Designing a minibinder against an eL8/eL30-family protein

How can a small helical protein hold on to a surface that is partly oily and partly charged? The target, a ribosomal protein eL8/eL30/eS12/Gadd45 domain-containing protein from Bacillota, poses that problem. Its site mixes leucine, alanine and phenylalanine with lysines, aspartates and exposed loop backbone, so a binder must cover the nonpolar groups without leaving polar ones unpaired.

Target sequence: MREKALNLLGLMRKANALRIGEEETGAAVREHEAKLVLLASDASPNARKRASGYMYGSKAPLITVPFTKEEISEHVGKPGCSMAAVCDIGFADALMQRLCDISPQEYDEAAQIIQRRAQESKKRKDDVRQKNKSTGKRRTNA

Starting binder sequence: QSEARIAYYLRDELGEVDGEASPEERAEAEDMLEVLAPIFAYSDNDDAVYRLYREYRAYLRKLRRQ

Modelled complex:
């Protein structure tokens, strides 16, 4: 359970979908790239307060993962991982599902928000695919 | 659109690994694709999808060369 969630953070890093650290996390939120913001379980009170400040006006959930800075660092290959931003809704949904397997009561609310947004993303992609099929069948003139 | 094609192409390439990889390696590759496929389906970050596609494809091609 835990290892699957930790390995997913590593995949996010390889896909360039995980921005790590206070500066990068704040930037991702301001740029509207952050879909989910994570805090390590042993993040300091000051780090938690700073992350909360970044989230003002943002629709992205802020959660604490059940992993220490060290556990995260070992899987993403970067030291000092007190916070990070997940910058892809598909990855965010996959992570929340695994966190719910570990602690459903703690993560259910955030998981539902993220799942809804992932479904909206898929629906938009499905609508584009349906339009392309319809356009090819209907006519050739403007 | 491209995301649906990516999953299709990766499944096709995975089929080509069958004769070159051990059963354990094949099973690991299949497990990895099962993790990736829903990410591709729901993703809203094309750069992340493309990077992940390239990483997994490179992995499969190494298995074929064994």

The 66-residue binder meets the target mainly through its second and third helices and the loop between them. All structures and binding effects described here are predicted by computation, and none is measured in a laboratory. Each round mutates the best design so far and is compared with it.

Round 1. What does R51E do in the binder's third helix? Result: it is predicted to be very damaging. The binder's Arg51 rests against the target's Ala15 and Asn16, whereas the glutamate variant has no reliable docked position. A negative charge may suit this loop edge poorly, though the contacts do not establish why.

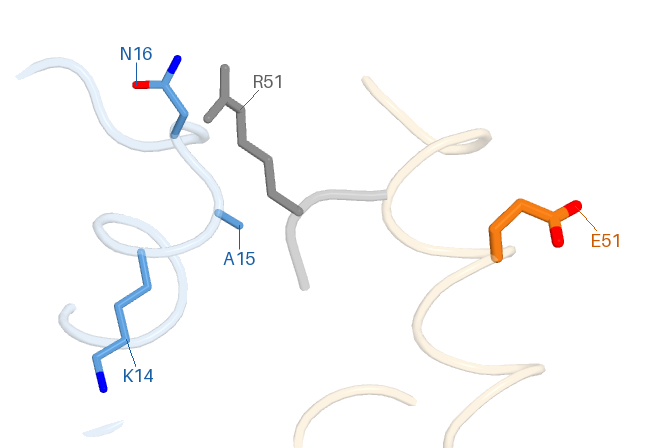
R51E is overlaid on the earlier design's pose near Lys14, Ala15 and Asn16, with the old side chain gray, the new one orange and target residues blue. Here and below, any dashes link polar atoms that lie close in one sampled model; the text goes by what most predictions agree on, which may be fewer bonds.

Round 2. How does the binder respond to F40M+A48T, in its second and third helices? Result: the pair is computed to be strongly unfavorable. The binder's Phe40 only grazes the target's Lys125, and Ala48 brushes the target's Ala15 and Ala17. After the change, the binder cannot be placed with confidence. Such light contacts do not explain the loss, and neither mutation can be blamed separately.

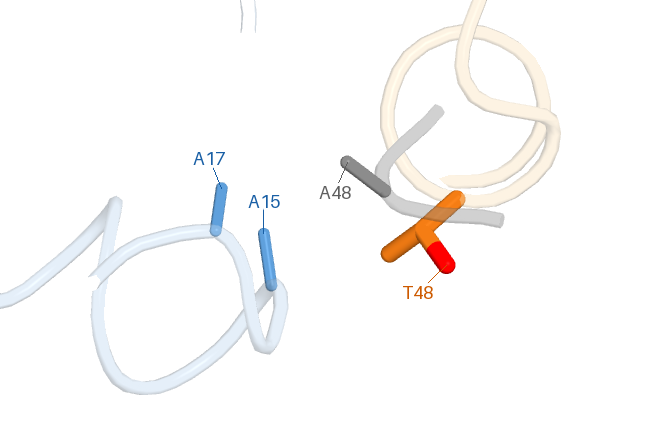
A48T is overlaid on the earlier pose beside target Ala15 and Ala17.

Round 3. What follows from D44E, which lengthens an acidic side chain in the binder's loop? Result: it is expected to reduce affinity. The binder's Asp44 forms a salt bridge with the target's Lys35, hydrogen-bonds to the backbone of Ile89 and packs against that residue. Its own backbone bonds to the target's Asp88, despite their like charges. Glutamate keeps the charge but leaves the docking uncertain, suggesting that reach matters too.

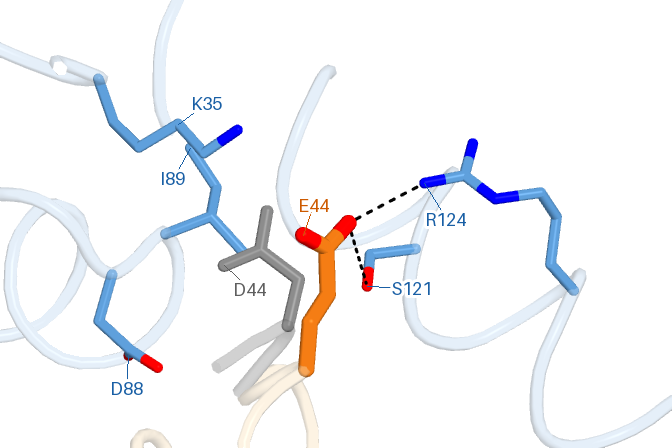
D44E is shown with target Lys35, Asp88, Ile89, Ser121 and Arg124.

Round 4. What about N45I, next along the loop? Result: the mutation is predicted to be very harmful. The binder's Asn45 hydrogen-bonds to the backbone of the target's Cys87, and both packs against Asp88 and bonds to it through its own backbone. No dependable complex emerges with isoleucine, which lacks the polar amide and may also strain the loop's shape.

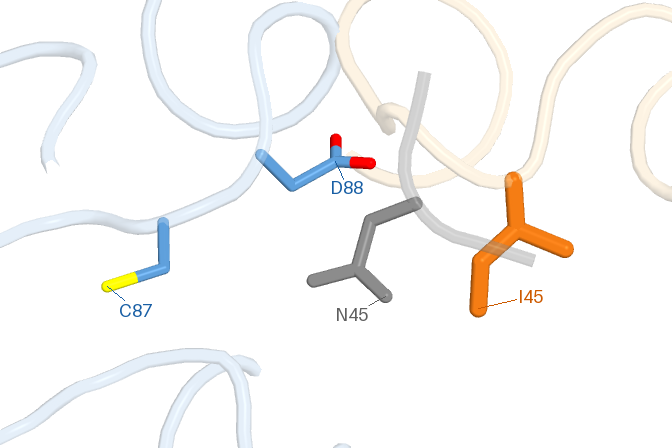
N45I is overlaid on the earlier pose next to target Cys87 and Asp88.

Round 5. How does R51N, a shorter and neutral residue in the third helix, fare? Result: it is computed to be favorable, and this becomes the best design so far. Where arginine lay against the target's Ala15 and Asn16, the binder's Asn51 packs on Ala15 and hydrogen-bonds to its backbone. The binder's Glu55 also gains contact with the target's Lys14. A compact amide can donate a hydrogen bond where glutamate cannot, which may explain why the two replacements differ.

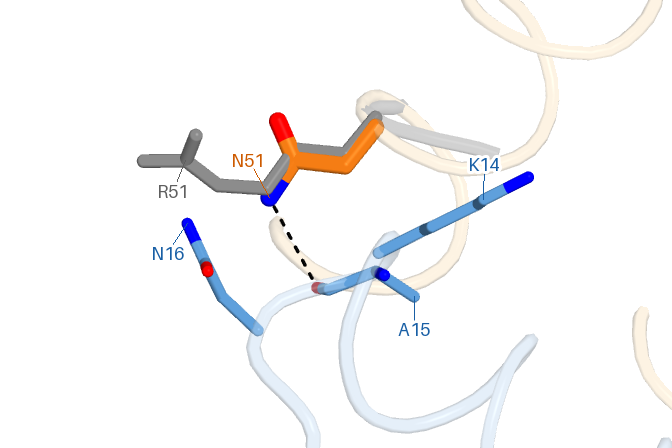
R51N is shown beside target Lys14, Ala15 and Asn16.

Round 6. What happens when A41W+L52F puts aromatic rings on the second and third helices? Result: a large drop in affinity is expected. The binder's Trp41 leans on the target's Lys122, replacing alanine's backbone bond to Lys125. Phe52 keeps leucine's contacts with the target's Ala15 and Phe91 and adds Leu8 and Leu11. However, the whole binder shifts. Its Asp31 gains a salt bridge to Lys4 and Pro38 reaches Asp93 and Ala94, but its Asp44 and Glu3 lose their bridges to Lys35 and Lys125, and Ile39 leaves Gly90. The combined bulk probably buys new contacts at the expense of better ones.

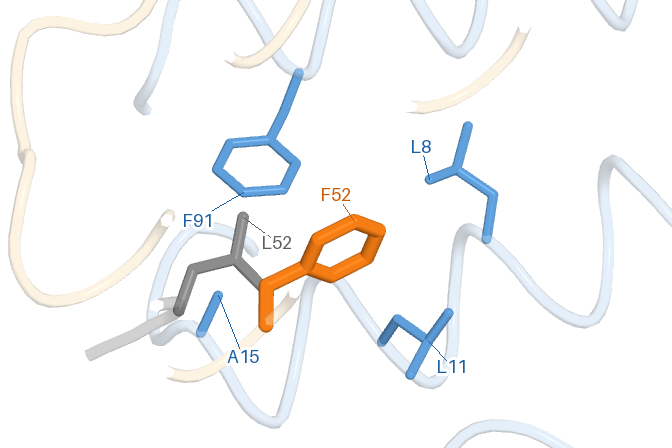
L52F is shown among target Leu8, Leu11, Ala15 and Phe91.

Round 7. What is the effect of N45Y in the loop? Result: it is computed to be highly unfavorable. The binder's Asn45 fits against the target's Cys87 and Asp88, while the tyrosine variant finds no convincing placement. Tyrosine can hydrogen-bond, so taken with isoleucine this suggests a need for something both small and polar.

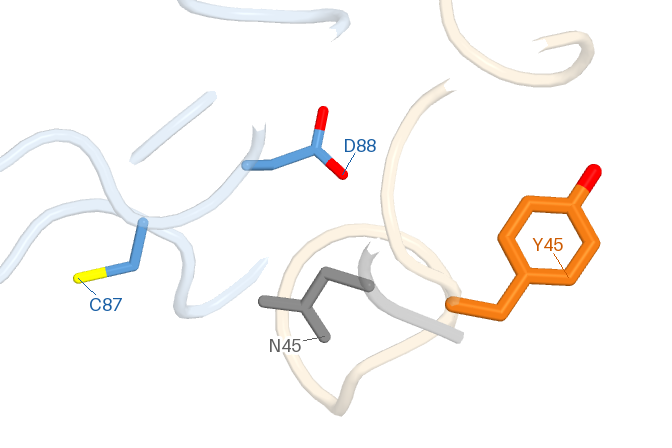
N45Y is overlaid on the earlier pose by target Cys87 and Asp88.

Round 8. How does E3G, near the start of the first helix, affect the design? Result: the change is predicted to be harmful. The binder's Glu3 packs against the target's Lys125 and forms a salt bridge with it, while glycine makes no lasting contact. The binder's Glu55 also loses touch with Lys14. The missing charge pair and glycine's tendency to loosen helices may both contribute.

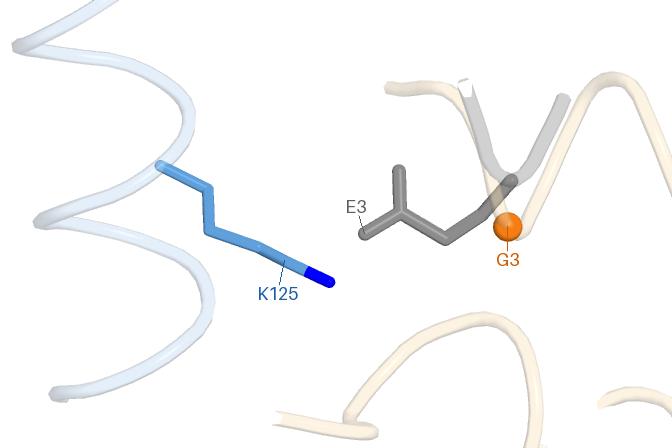
E3G is shown with target Lys125.

Round 9. What does D44S, a small neutral residue, do in the loop? Result: it is expected to reduce affinity sharply, and the binder's position becomes uncertain. Serine can hydrogen-bond, but cannot reproduce aspartate's salt bridge with the target's Lys35. Together with D44E, this implies that both charge and length count.

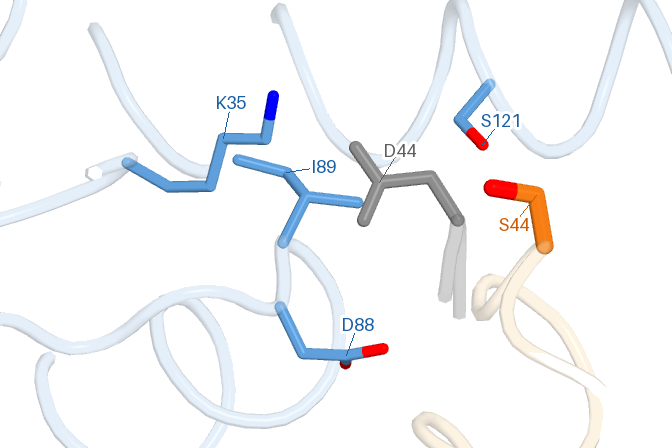
D44S is shown near target Lys35, Asp88, Ile89 and Ser121.

Round 10. How does swapping isomers with I39L, in the second helix, turn out? Result: the swap is predicted to be severely damaging. The binder's Ile39 sits on the target's Gly90, Phe91 and Ala94, and no trustworthy arrangement is found with leucine. The two are equally large and similarly oily, so the position of the branch probably matters. Gly90 has no side chain, which lets a well-shaped partner approach closely.

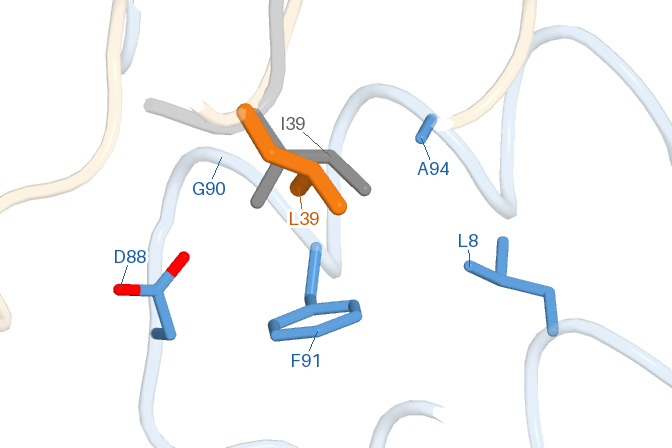
I39L is shown with target Leu8, Asp88, Gly90, Phe91 and Ala94.

Round 11. What comes of A41Y+Y42I, at the end of the second helix? Result: together they are computed to be unfavorable. The binder's Tyr41 touches the target's Lys122, but alanine's backbone bond to Lys125 disappears. Tyr42 originally lies along the target's Ala118, Gln119 and Lys122, with a hydrogen bond to Gln119 and a backbone bond to Ser121. Ile42 keeps only Ala118 and instead meets Ile89 and Gly90. The lost polar contacts are a plausible cost, although the two mutations are not separated.

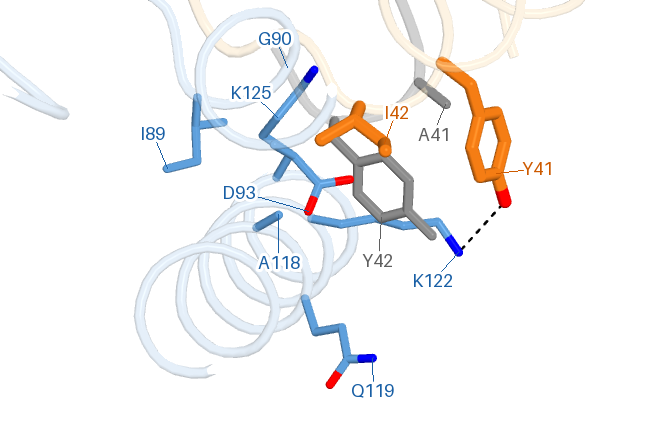
A41Y+Y42I is shown with target Ile89, Gly90, Asp93, Ala118, Gln119, Lys122 and Lys125.

Round 12. What does adding a charge to the loop with S43D do? Result: it is predicted to be very harmful. The binder's Ser43 hydrogen-bonds to the target's Asp88, while its backbone bonds to Ser121 and Lys125. The aspartate variant cannot be docked reliably. A likely reason is that it replaces a hydrogen-bond donor with a charge that repels Asp88.

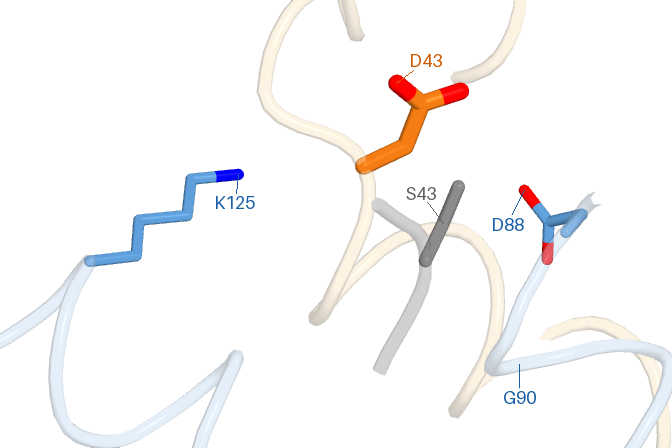
S43D is shown beside target Asp88, Gly90 and Lys125.

Round 13. And what of reversing a loop charge with D44K? Result: the reversal is computed to be strongly unfavorable, with no well-defined complex. Lysine might seem a good partner for the target's Asp88, but it forfeits aspartate's bridge to Lys35 and brings a like charge toward it. All three replacements at this position are consistent with a need for a short acid.

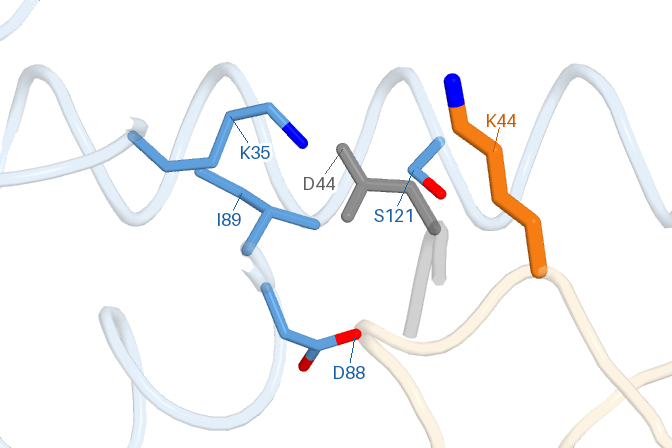
D44K is overlaid on the earlier pose among target Lys35, Asp88, Ile89 and Ser121.

Round 14. How does P38H+E55I, in the second and third helices, change things? Result: it is expected to enhance affinity greatly, and both mutations are kept. The binder's Pro38 has no persistent contact, whereas His38 hydrogen-bonds to the target's Asp93 and packs on Ala94. Ile55, like the glutamate before it, rests against the target's Lys14, whose long carbon chain can suit an oily neighbor. Elsewhere, the binder's Asp31 and Glu34 gain salt bridges to Arg98 and Lys4, and Val35 meets Leu8. In exchange, its Glu3 loses the Lys125 bridge, Ile39 leaves Ala94, and Asn45 loses its bond to Cys87. The second helix seems to engage more of the target, but the credit belongs to the pair.

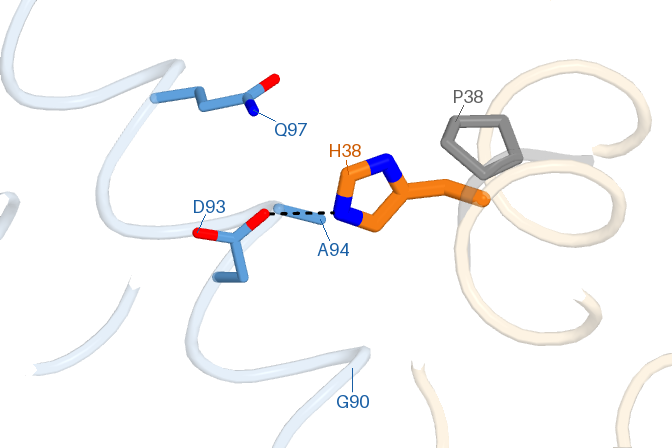
P38H is shown with target Gly90, Asp93, Ala94 and Gln97.

Round 15. What does M32F do in the second helix? Result: lower affinity is expected. Methionine and phenylalanine both pack against the target's Leu11. With the ring, however, the binder's Asp31 and Glu34 lose their bridges to Arg98 and Lys4, and Val35 loses contact with Phe91. The rigid side chain may nudge the helix out of place where flexible methionine adapts.

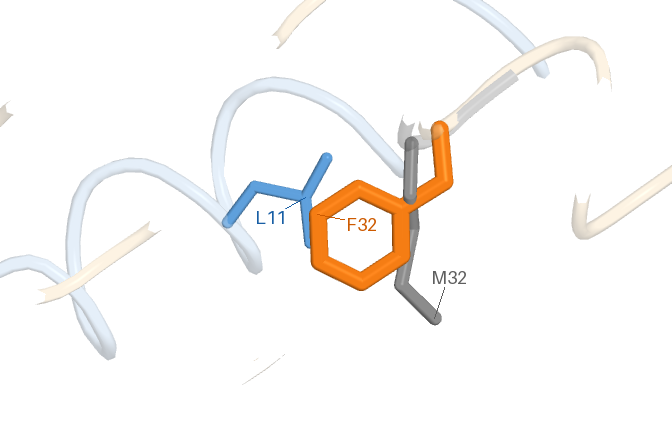
M32F is shown next to target Leu11.

Round 16. How does Y8Q, in the first helix, play out? Result: it is predicted to be advantageous and joins the best design so far. Neither tyrosine nor glutamine at this binder position keeps any contact with the target, so the interface offers no explanation. Glutamine favors helices, and an effect on the binder's own fold is one possibility.

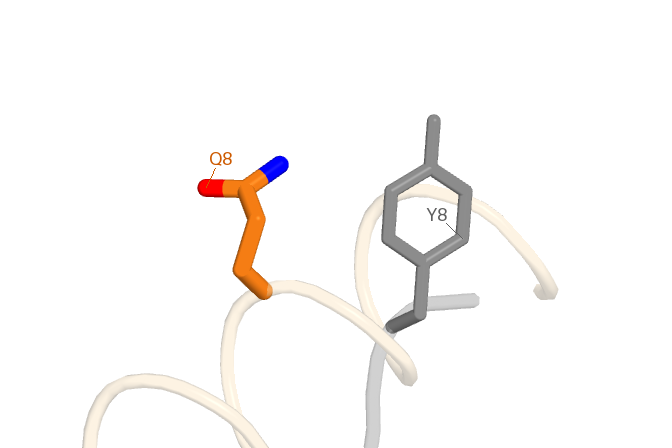
Y8Q is shown with the old binder overlaid on the new pose and no target residue close enough to draw.

Round 17. What about R64L, near the end of the third helix? Result: this mutation is computed to be unfavorable. Neither residue has a stable contact with the target, yet the binder's Asp31 and Glu34 lose their salt bridges to Arg98 and Lys4. The effect appears indirect, and the contacts do not reveal how it travels.

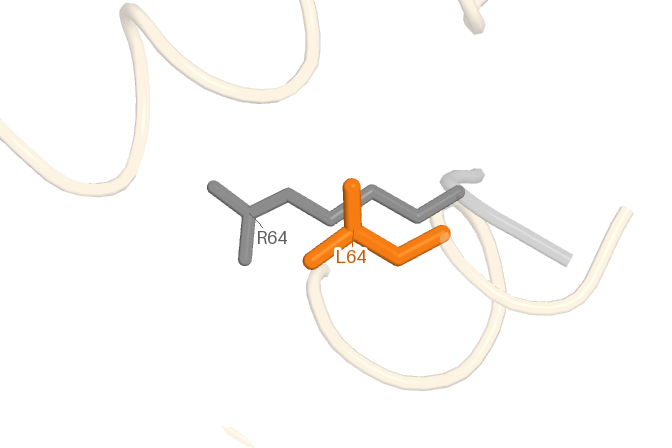
R64L is shown with no target residue near enough to appear.

Round 18. How does the design take A41E+A48T, on either side of the loop? Result: the combination is predicted to be highly damaging. The binder's Ala41 only skims the target's Lys122 and Lys125, while Glu41 packs on the first and makes a backbone bond to the second. Thr48 touches the target's Asp88 and Phe91, as alanine does. But the backbones of the binder's Asp44 and Asn45 lose their bonds to Asp88, and Asp31 loses its bridge to Arg98. Threonine may crowd the loop, which would also fit round 2, but A48T is never tested alone.

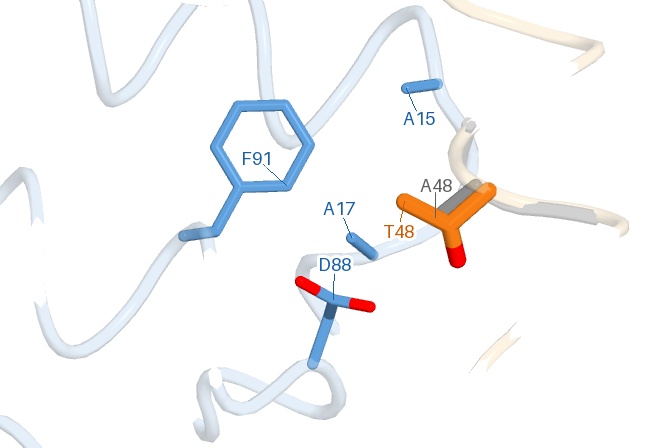
A48T is shown among target Ala15, Ala17, Asp88 and Phe91.

The best design overall comes from round 16 and carries Y8Q+P38H+R51N+E55I. It is predicted to bind far more favorably than the starting design, and its interface is modelled with confidence.

Final binder sequence: QSEARIAQYLRDELGEVDGEASPEERAEAEDMLEVLAHIFAYSDNDDAVYNLYRIYRAYLRKLRRQ

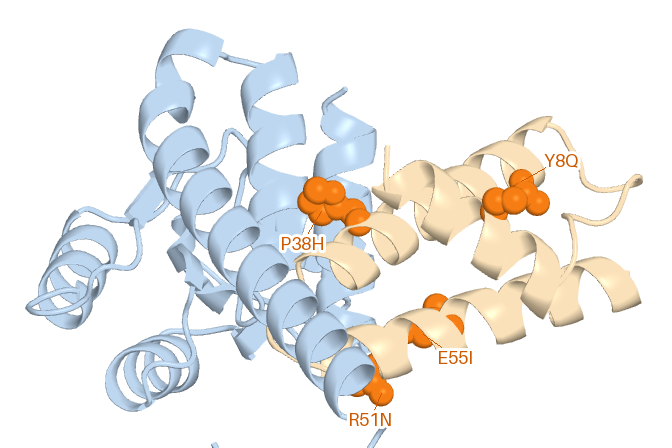
The final complex is shown with the target pale blue, the binder pale orange and the side chains that differ from the start as orange spheres.

What does this target want from a binder? The predictions favor a closely fitted polar loop around the target's Asp88: a small hydrogen-bond donor at binder position 43, a short acid at 44 to reach Lys35, and a compact amide at 45. Beside the loop, the binder's Tyr42 packs and hydrogen-bonds along the target helix bearing Gln119.

For the nonpolar patch around the target's Leu8, Leu11, Gly90 and Phe91, the predictions favor well-shaped side chains of moderate size, notably the binder's Ile39 and flexible Met32, accompanied by Val35, Ala48 and Leu52. At the edges, they favor neutral Asn51 against the target's Ala15 backbone, and the combination of His38 by Asp93 with Ile55 by Lys14. The binder's acidic Asp31 and Glu34 meet the target's Lys4 and Arg98, and those bridges tend to vanish in later variants that fare worse.

The predictions argue against changing the length or charge at binder position 44, placing acids at 43 or 51, putting large hydrophobic residues at 45, and using leucine at 39 or phenylalanine at 32. Larger residues at 41 and 48 also call for caution, though they are tested only in combinations. Even positions away from the interface matter in these models, which prefer glutamine to tyrosine at 8 and arginine to leucine at 64.